Engineer: Let's go through this design against its target, one trial at a time. Here are the sequences.
Target (YbaB/EbfC family DNA-binding protein, from Micromonospora): MTGPNGNAPTGDVMAQLMERMREQLSRGEELRTRLAGLTGRAESEDGLVRVACTAEDPAHELHLDPRALRLPATDLAELIADLLRKARADLQRETSEALRELTGPAGPEALVHDPAAAQAKLAQLNDLVSGPLRESTQMLERLRRQLGV
Starting binder, 93 residues: NNDIAFLIFIIIYINNLIGYLKELIKMMKKFIEEIAKQLDDADDEEEKEELKEKLKQAEKMLEQLEKMQDNLKKALKKKEKEKKEAKKKAKKD
How does the starting design sit?

Analyst: The binder is mostly two long helices after a short opening loop. In the model, its first helix does most of the work. Near its start, Ala5, Phe6 and Phe9 meet target residues such as Leu99, Pro108, Ala110, Val112 and Leu122. Further along, Tyr13, Leu17, Tyr20, Leu24 and Met27 follow the target's own first helix, from Leu25 back to Thr10. The second helix adds Met61, Met68 and Leu72 against target residues including Val129, Leu133, Leu140 and Leu143. In the loop, Asn2 hydrogen-bonds to target Lys121, and the side chain of Asp3 hydrogen-bonds to the backbone of target His113 and Asp114.

Engineer: How far can I trust this?

Analyst: Structures and binding effects alike are computed, not measured, and any of them could be wrong. Each trial starts from the best design so far, and an edit is kept only if it is predicted to improve on that design.

Engineer: Trial 1 is Phe6→Ile, near the start of the first helix. It swaps a flat aromatic ring for a smaller, branched greasy side chain. What happens?

Analyst: The edit is expected to help, by a large margin, so it is carried forward. Phe6 touches target Leu99, Val112, Ala118 and Leu122, while Ile6 keeps only Ala118 and Leu122. The gain therefore doesn't come from more contacts at this position. Nearby, Phe9 picks up target Leu122 and Ile10 picks up Lys121. A plausible reading is that the smaller side chain fits better here and lets its neighbours settle closer.

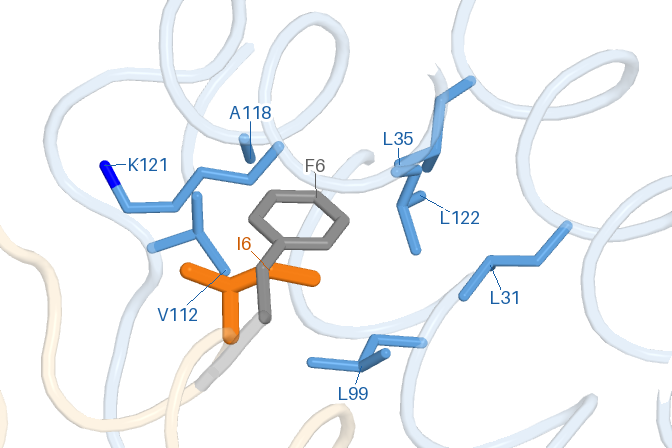
Close-up of Phe6→Ile, with the old side chain in gray, the new one in orange, and target residues Leu31, Leu35, Leu99, Val112, Ala118, Lys121 and Leu122 in blue. Throughout, dashed lines are the polar contacts of just the one model drawn; the description keeps to bonds found in a majority of the models.

Engineer: Trial 2 is Ala5→Tyr, one residue earlier. A tiny side chain becomes a large aromatic one with a hydroxyl.

Analyst: That edit is expected to hurt, and it is dropped. Ala5 rests on target Pro108 and Ala110, and Tyr5 touches the same two residues, so the extra bulk wins no new partner there. Meanwhile Phe9 loses Leu122 and Tyr13 loses Leu25. Perhaps the larger side chain disturbs its neighbours' packing.

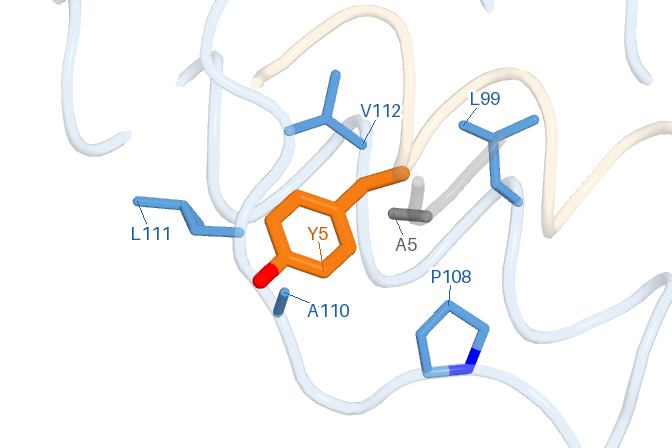
Close-up of Ala5→Tyr, with target residues Leu99, Pro108, Ala110, Leu111 and Val112.

Engineer: Trial 3 moves to the second helix: Lys54→Tyr. A long, positively charged side chain gives way to an aromatic one.

Analyst: The modelled interaction gets weaker, and Lys54 stays. Lys54 lies against target Gln146, and its side chain hydrogen-bonds to that residue's backbone. Tyr54 keeps both contacts and adds Leu147, so the local picture looks no poorer. There are small shifts far away, such as Ile6 trading Leu122 for other partners, but the contacts don't really explain the drop.

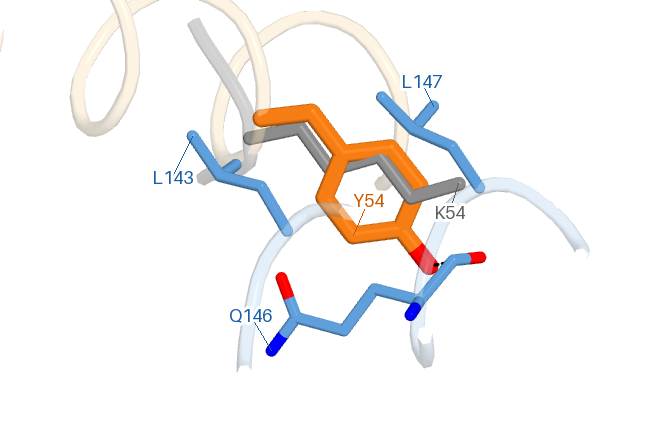
Close-up of Lys54→Tyr, with target residues Leu143, Gln146 and Leu147.

Engineer: Trial 4 is Lys54→Arg, which keeps the positive charge in a bulkier group.

Analyst: It is expected to hurt badly, and the best design so far is unchanged. Arg54 loses the hydrogen bond to the backbone of target Gln146 and is left with only a faint touch on that residue. Since the charge is the same, charge alone can't be what makes lysine suit this spot; the larger head group may simply fit less well.

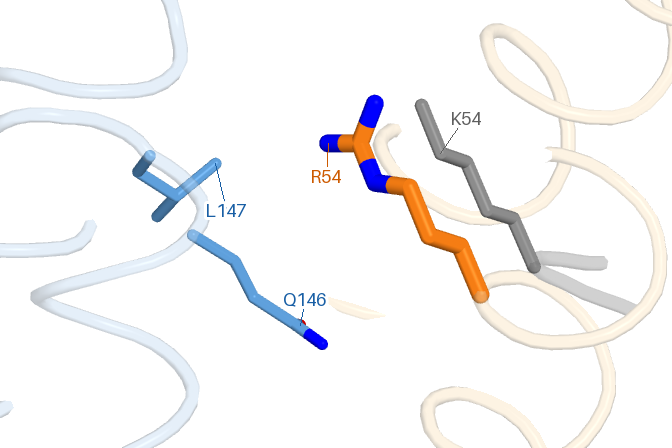
Close-up of Lys54→Arg, with target residues Gln146 and Leu147.

Engineer: Trial 5 is Glu34→Gln, toward the end of the first helix. The size barely changes, but the negative charge goes.

Analyst: Predicted binding is essentially unchanged, so the edit isn't adopted. Both Glu34 and Gln34 only graze target Thr10. With so little contact either way, the charge probably has little to act on.

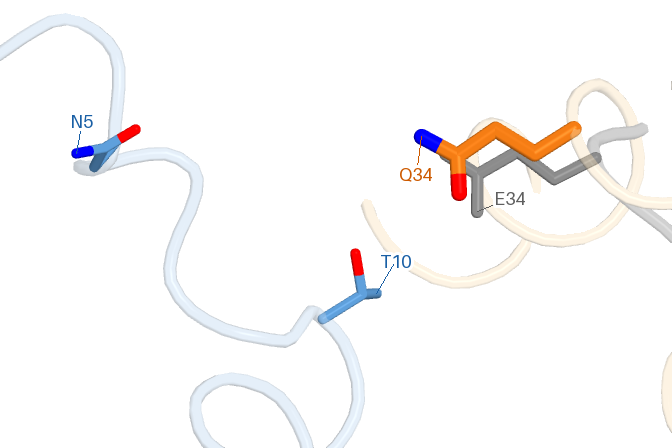
Close-up of Glu34→Gln, with target residues Asn5 and Thr10.

Engineer: Trial 6 returns to the start of the helix with Ala5→Val, a modest increase in greasy bulk.

Analyst: This is expected to hurt a great deal, and Ala5 remains. Val5 keeps target Ala110, gives up Pro108 and gains Val112. The larger change is next door: Asp3 loses its packing on Val112 and His113 and its hydrogen bond to the His113 backbone. The added bulk may be pushing the loop out of place, though size can't be the whole story, because the much larger tyrosine does less harm.

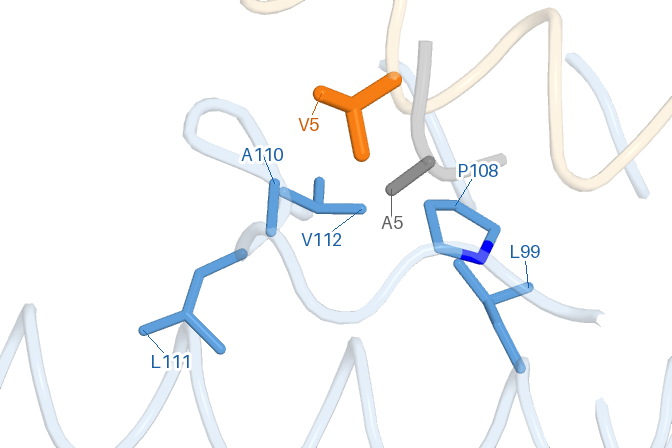
Close-up of Ala5→Val, with target residues Leu99, Pro108, Ala110, Leu111 and Val112.

Engineer: Trial 7 is in that loop: Asp3→Asn. The shape is nearly the same, without the negative charge.

Analyst: The modelled interaction gets much weaker, so Asp3 stays. Asp3 packs against target Val112, His113 and Asp114, and its side chain hydrogen-bonds to the backbone of the last two. Asn3 stays in the neighbourhood but makes only glancing contacts and loses both hydrogen bonds. As the two side chains are so alike in size, the lost charge is the likeliest cause.

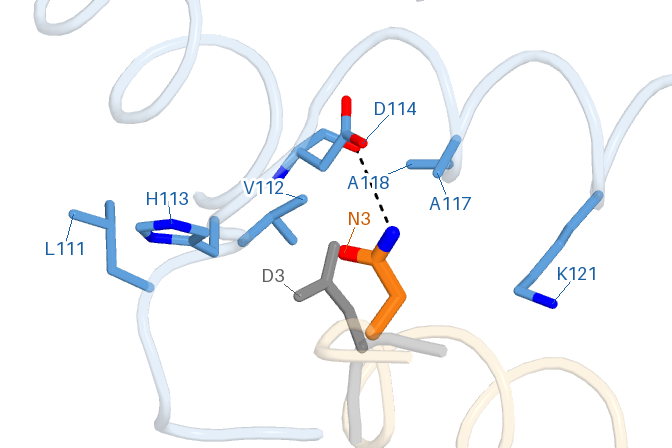
Close-up of Asp3→Asn, with target residues Leu111, Val112, His113, Asp114, Ala117, Ala118 and Lys121.

Engineer: Trial 8 is Asn71→Gln in the second helix. The amide is the same, on a side chain one carbon longer.

Analyst: It is expected to hurt, and it isn't kept. Asn71 has only a marginal contact with target Leu128, and Gln71 has no lasting contact at all. Elsewhere, Leu17 loses target Met21 while Met68 gains Leu133. Those mixed, minor shifts don't account for the result.

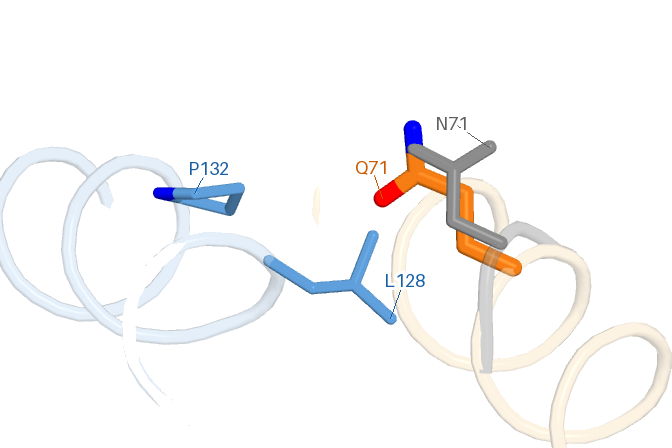
Close-up of Asn71→Gln, with target residues Leu128 and Pro132.

Engineer: Trial 9 goes back to position 54 with Lys54→His, a shorter side chain with a ring that carries little charge at neutral pH.

Analyst: A large loss is predicted, and lysine holds its place. His54 leaves target Gln146, hydrogen bond included, and rests on Leu147 instead. The shorter side chain may not reach the Gln146 backbone as lysine does. Still, the tyrosine edit keeps that bond and is also predicted to be worse, so the bond can't be all that matters.

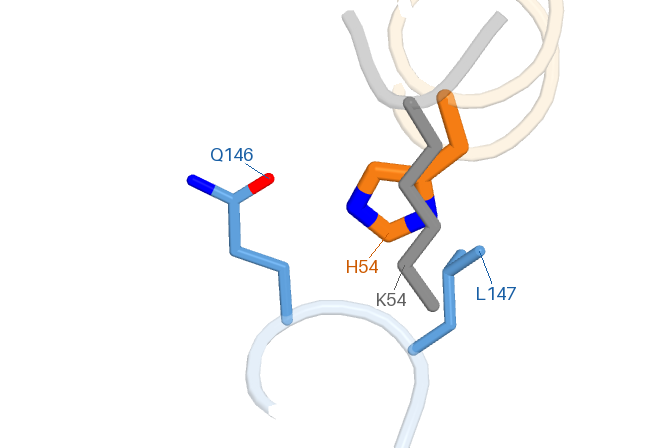
Close-up of Lys54→His, with target residues Gln146 and Leu147.

Engineer: Trial 10 is Met27→Gly, in the middle of the first helix. It removes the side chain entirely.

Analyst: The edit is expected to hurt, and Met27 is retained. Met27 packs on target Thr10, Val13 and Met14, whereas Gly27 has just a slight brush with Met14. Losing that greasy surface is the simplest explanation, and glycine also tends to loosen a helix.

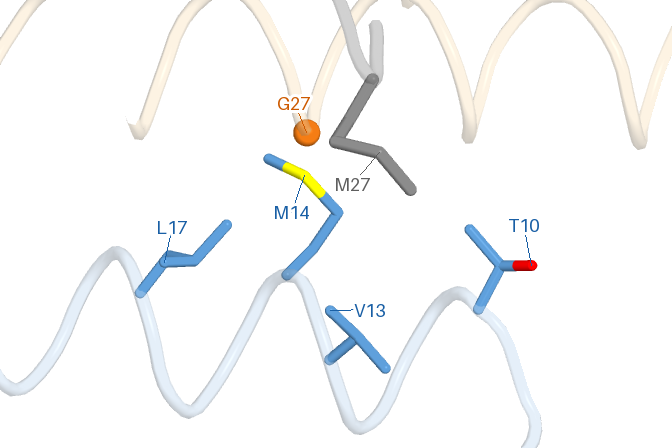
Close-up of Met27→Gly, with target residues Thr10, Val13, Met14 and Leu17.

Engineer: Trial 11 is Asp3→Met, replacing the charged loop residue with a long greasy one.

Analyst: Binding is predicted to suffer heavily, so the aspartate stays. The model doesn't settle on a reliable placement for this variant, which means its contacts can't be read. What can be said is that methionine has neither the charge nor the hydrogen-bonding ability that Asp3 uses at target His113 and Asp114.

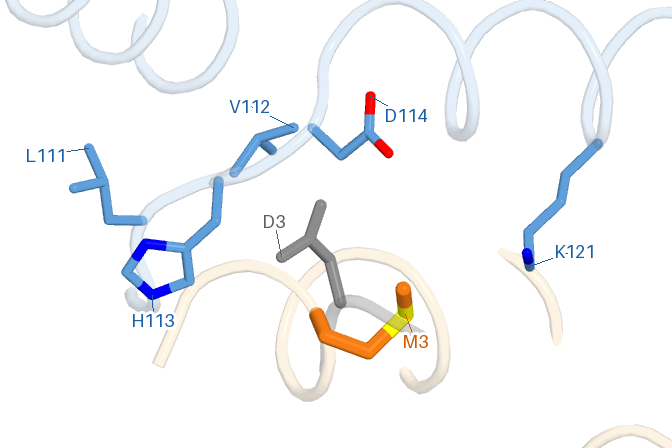
Close-up of Asp3→Met, laid onto the earlier design's pose, with target residues Leu111, Val112, His113, Asp114 and Lys121.

Engineer: Trial 12 is Met68→Phe, in the second helix. A flexible greasy side chain becomes a flat aromatic one.

Analyst: This one is expected to help, a clear gain, and it becomes part of the best design so far. Met68 packs on target Pro132 alone, while Phe68 reaches Val129, Pro132 and Leu133. A broad ring probably covers this greasy patch better. Asn16 also gains a hydrogen bond to target Gln24, while Phe31 loses Met14 and Met61 loses Ser136.

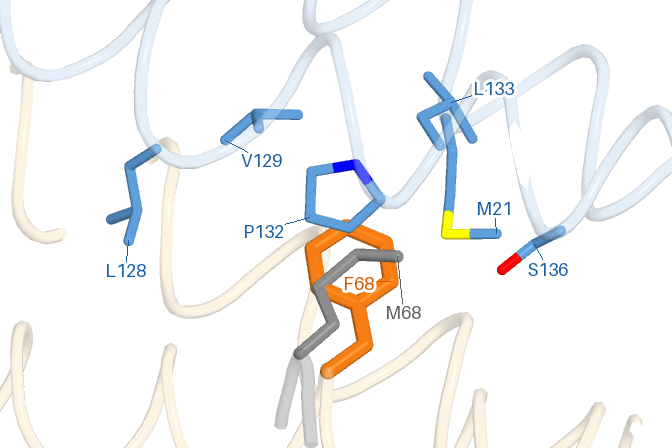
Close-up of Met68→Phe, with target residues Met21, Leu128, Val129, Pro132, Leu133 and Ser136.

Engineer: Trial 13 is Phe9→Val, on the first helix, trading a large ring for a small branched side chain.

Analyst: The modelled interaction gets weaker, and Phe9 remains. Phe9 bridges target Leu31, Leu99 and Leu122. Val9 keeps Leu99 but exchanges the other two leucines for Thr103 and Pro108. It is likely too small to fill the space between those leucines.

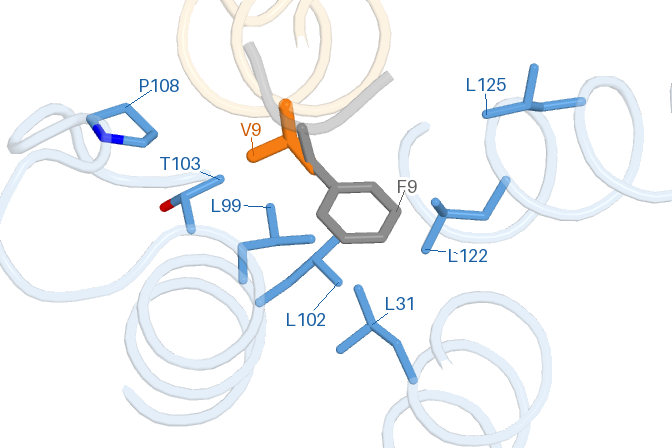
Close-up of Phe9→Val, with target residues Leu31, Leu99, Leu102, Thr103, Pro108, Leu122 and Leu125.

Engineer: Trial 14 is Tyr13→Phe, one turn further along. Only the hydroxyl is removed.

Analyst: The forecast is level, so the best design so far keeps its tyrosine. Both side chains pack on target Gln24, Leu25 and Leu125. The ring seems to do the work here, with the hydroxyl adding little.

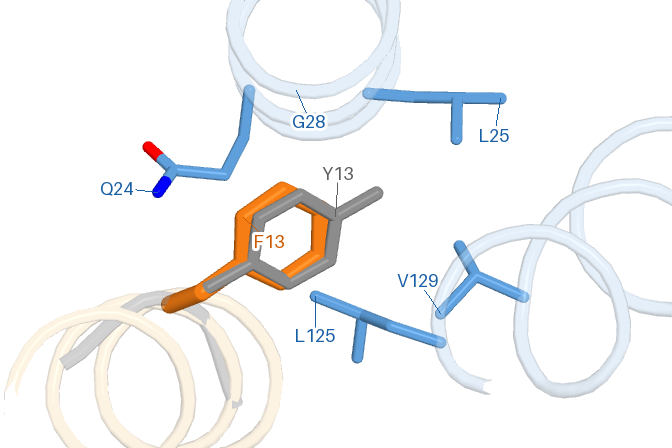
Close-up of Tyr13→Phe, with target residues Gln24, Leu25, Gly28, Leu125 and Val129.

Engineer: Trial 15 is Leu17→Tyr, another turn on, where a compact greasy side chain becomes a larger one with a hydroxyl.

Analyst: It is expected to hurt, and Leu17 stays. Tyr17 keeps the packing on target Met21, Gln24 and Val129, and even adds hydrogen bonds to the backbone of Met21 and Leu25. But Ile6 loses Leu122 and Tyr13 loses Leu25. The bulkier side chain may cost more in its neighbours' packing than its new bonds return.

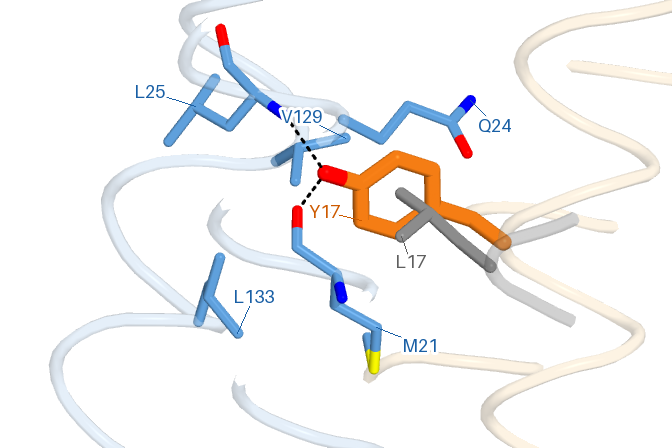
Close-up of Leu17→Tyr, with target residues Met21, Gln24, Leu25, Val129 and Leu133.

Engineer: Where does that leave the design?

Analyst: The overall best is the start plus two edits, Phe6→Ile and Met68→Phe. Each was tried singly and predicted to help, and together they put the design far ahead of the start.
Final design: NNDIAILIFIIIYINNLIGYLKELIKMMKKFIEEIAKQLDDADDEEEKEELKEKLKQAEKMLEQLEKFQDNLKKALKKKEKEKKEAKKKAKKD

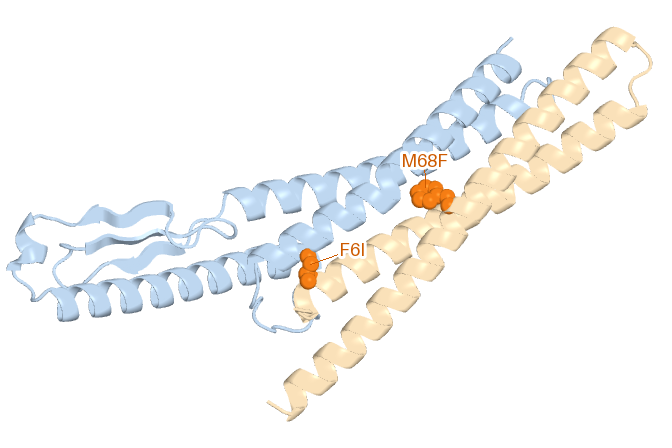
The whole final complex, with the target in pale blue, the binder in pale orange, and the side chains that differ from the start as orange spheres.

Engineer: So what does this target want from a binder?

Analyst: The predictions favor a greasy first helix with side chains of the right size. Position 6 prefers isoleucine to phenylalanine, next to target Ala118 and Leu122. Position 9 prefers phenylalanine to valine, among Leu31, Leu99 and Leu122. Position 13 takes tyrosine or phenylalanine equally well, position 17 favors leucine over tyrosine, and position 27 needs a real side chain such as methionine.

Engineer: And beyond that helix?

Analyst: In the loop, keep Asp3: both replacements, one polar and one greasy, are predicted to cost a lot beside target His113 and Asp114. Keep position 5 as small as alanine. On the second helix, put an aromatic ring at position 68 against Val129, Pro132 and Leu133, and leave Lys54 alone, since arginine, histidine and tyrosine all do worse for reasons the contacts only partly show. Asn71 is also better left as it is, without a clear reason, while position 34 tolerates glutamate or glutamine.

Engineer: What should I avoid?

Analyst: Avoid adding bulk just to gain contacts. At positions 5 and 17, larger side chains keep or add partners and are still predicted to bind less well, so check what the neighbouring residues lose before counting what the new one gains.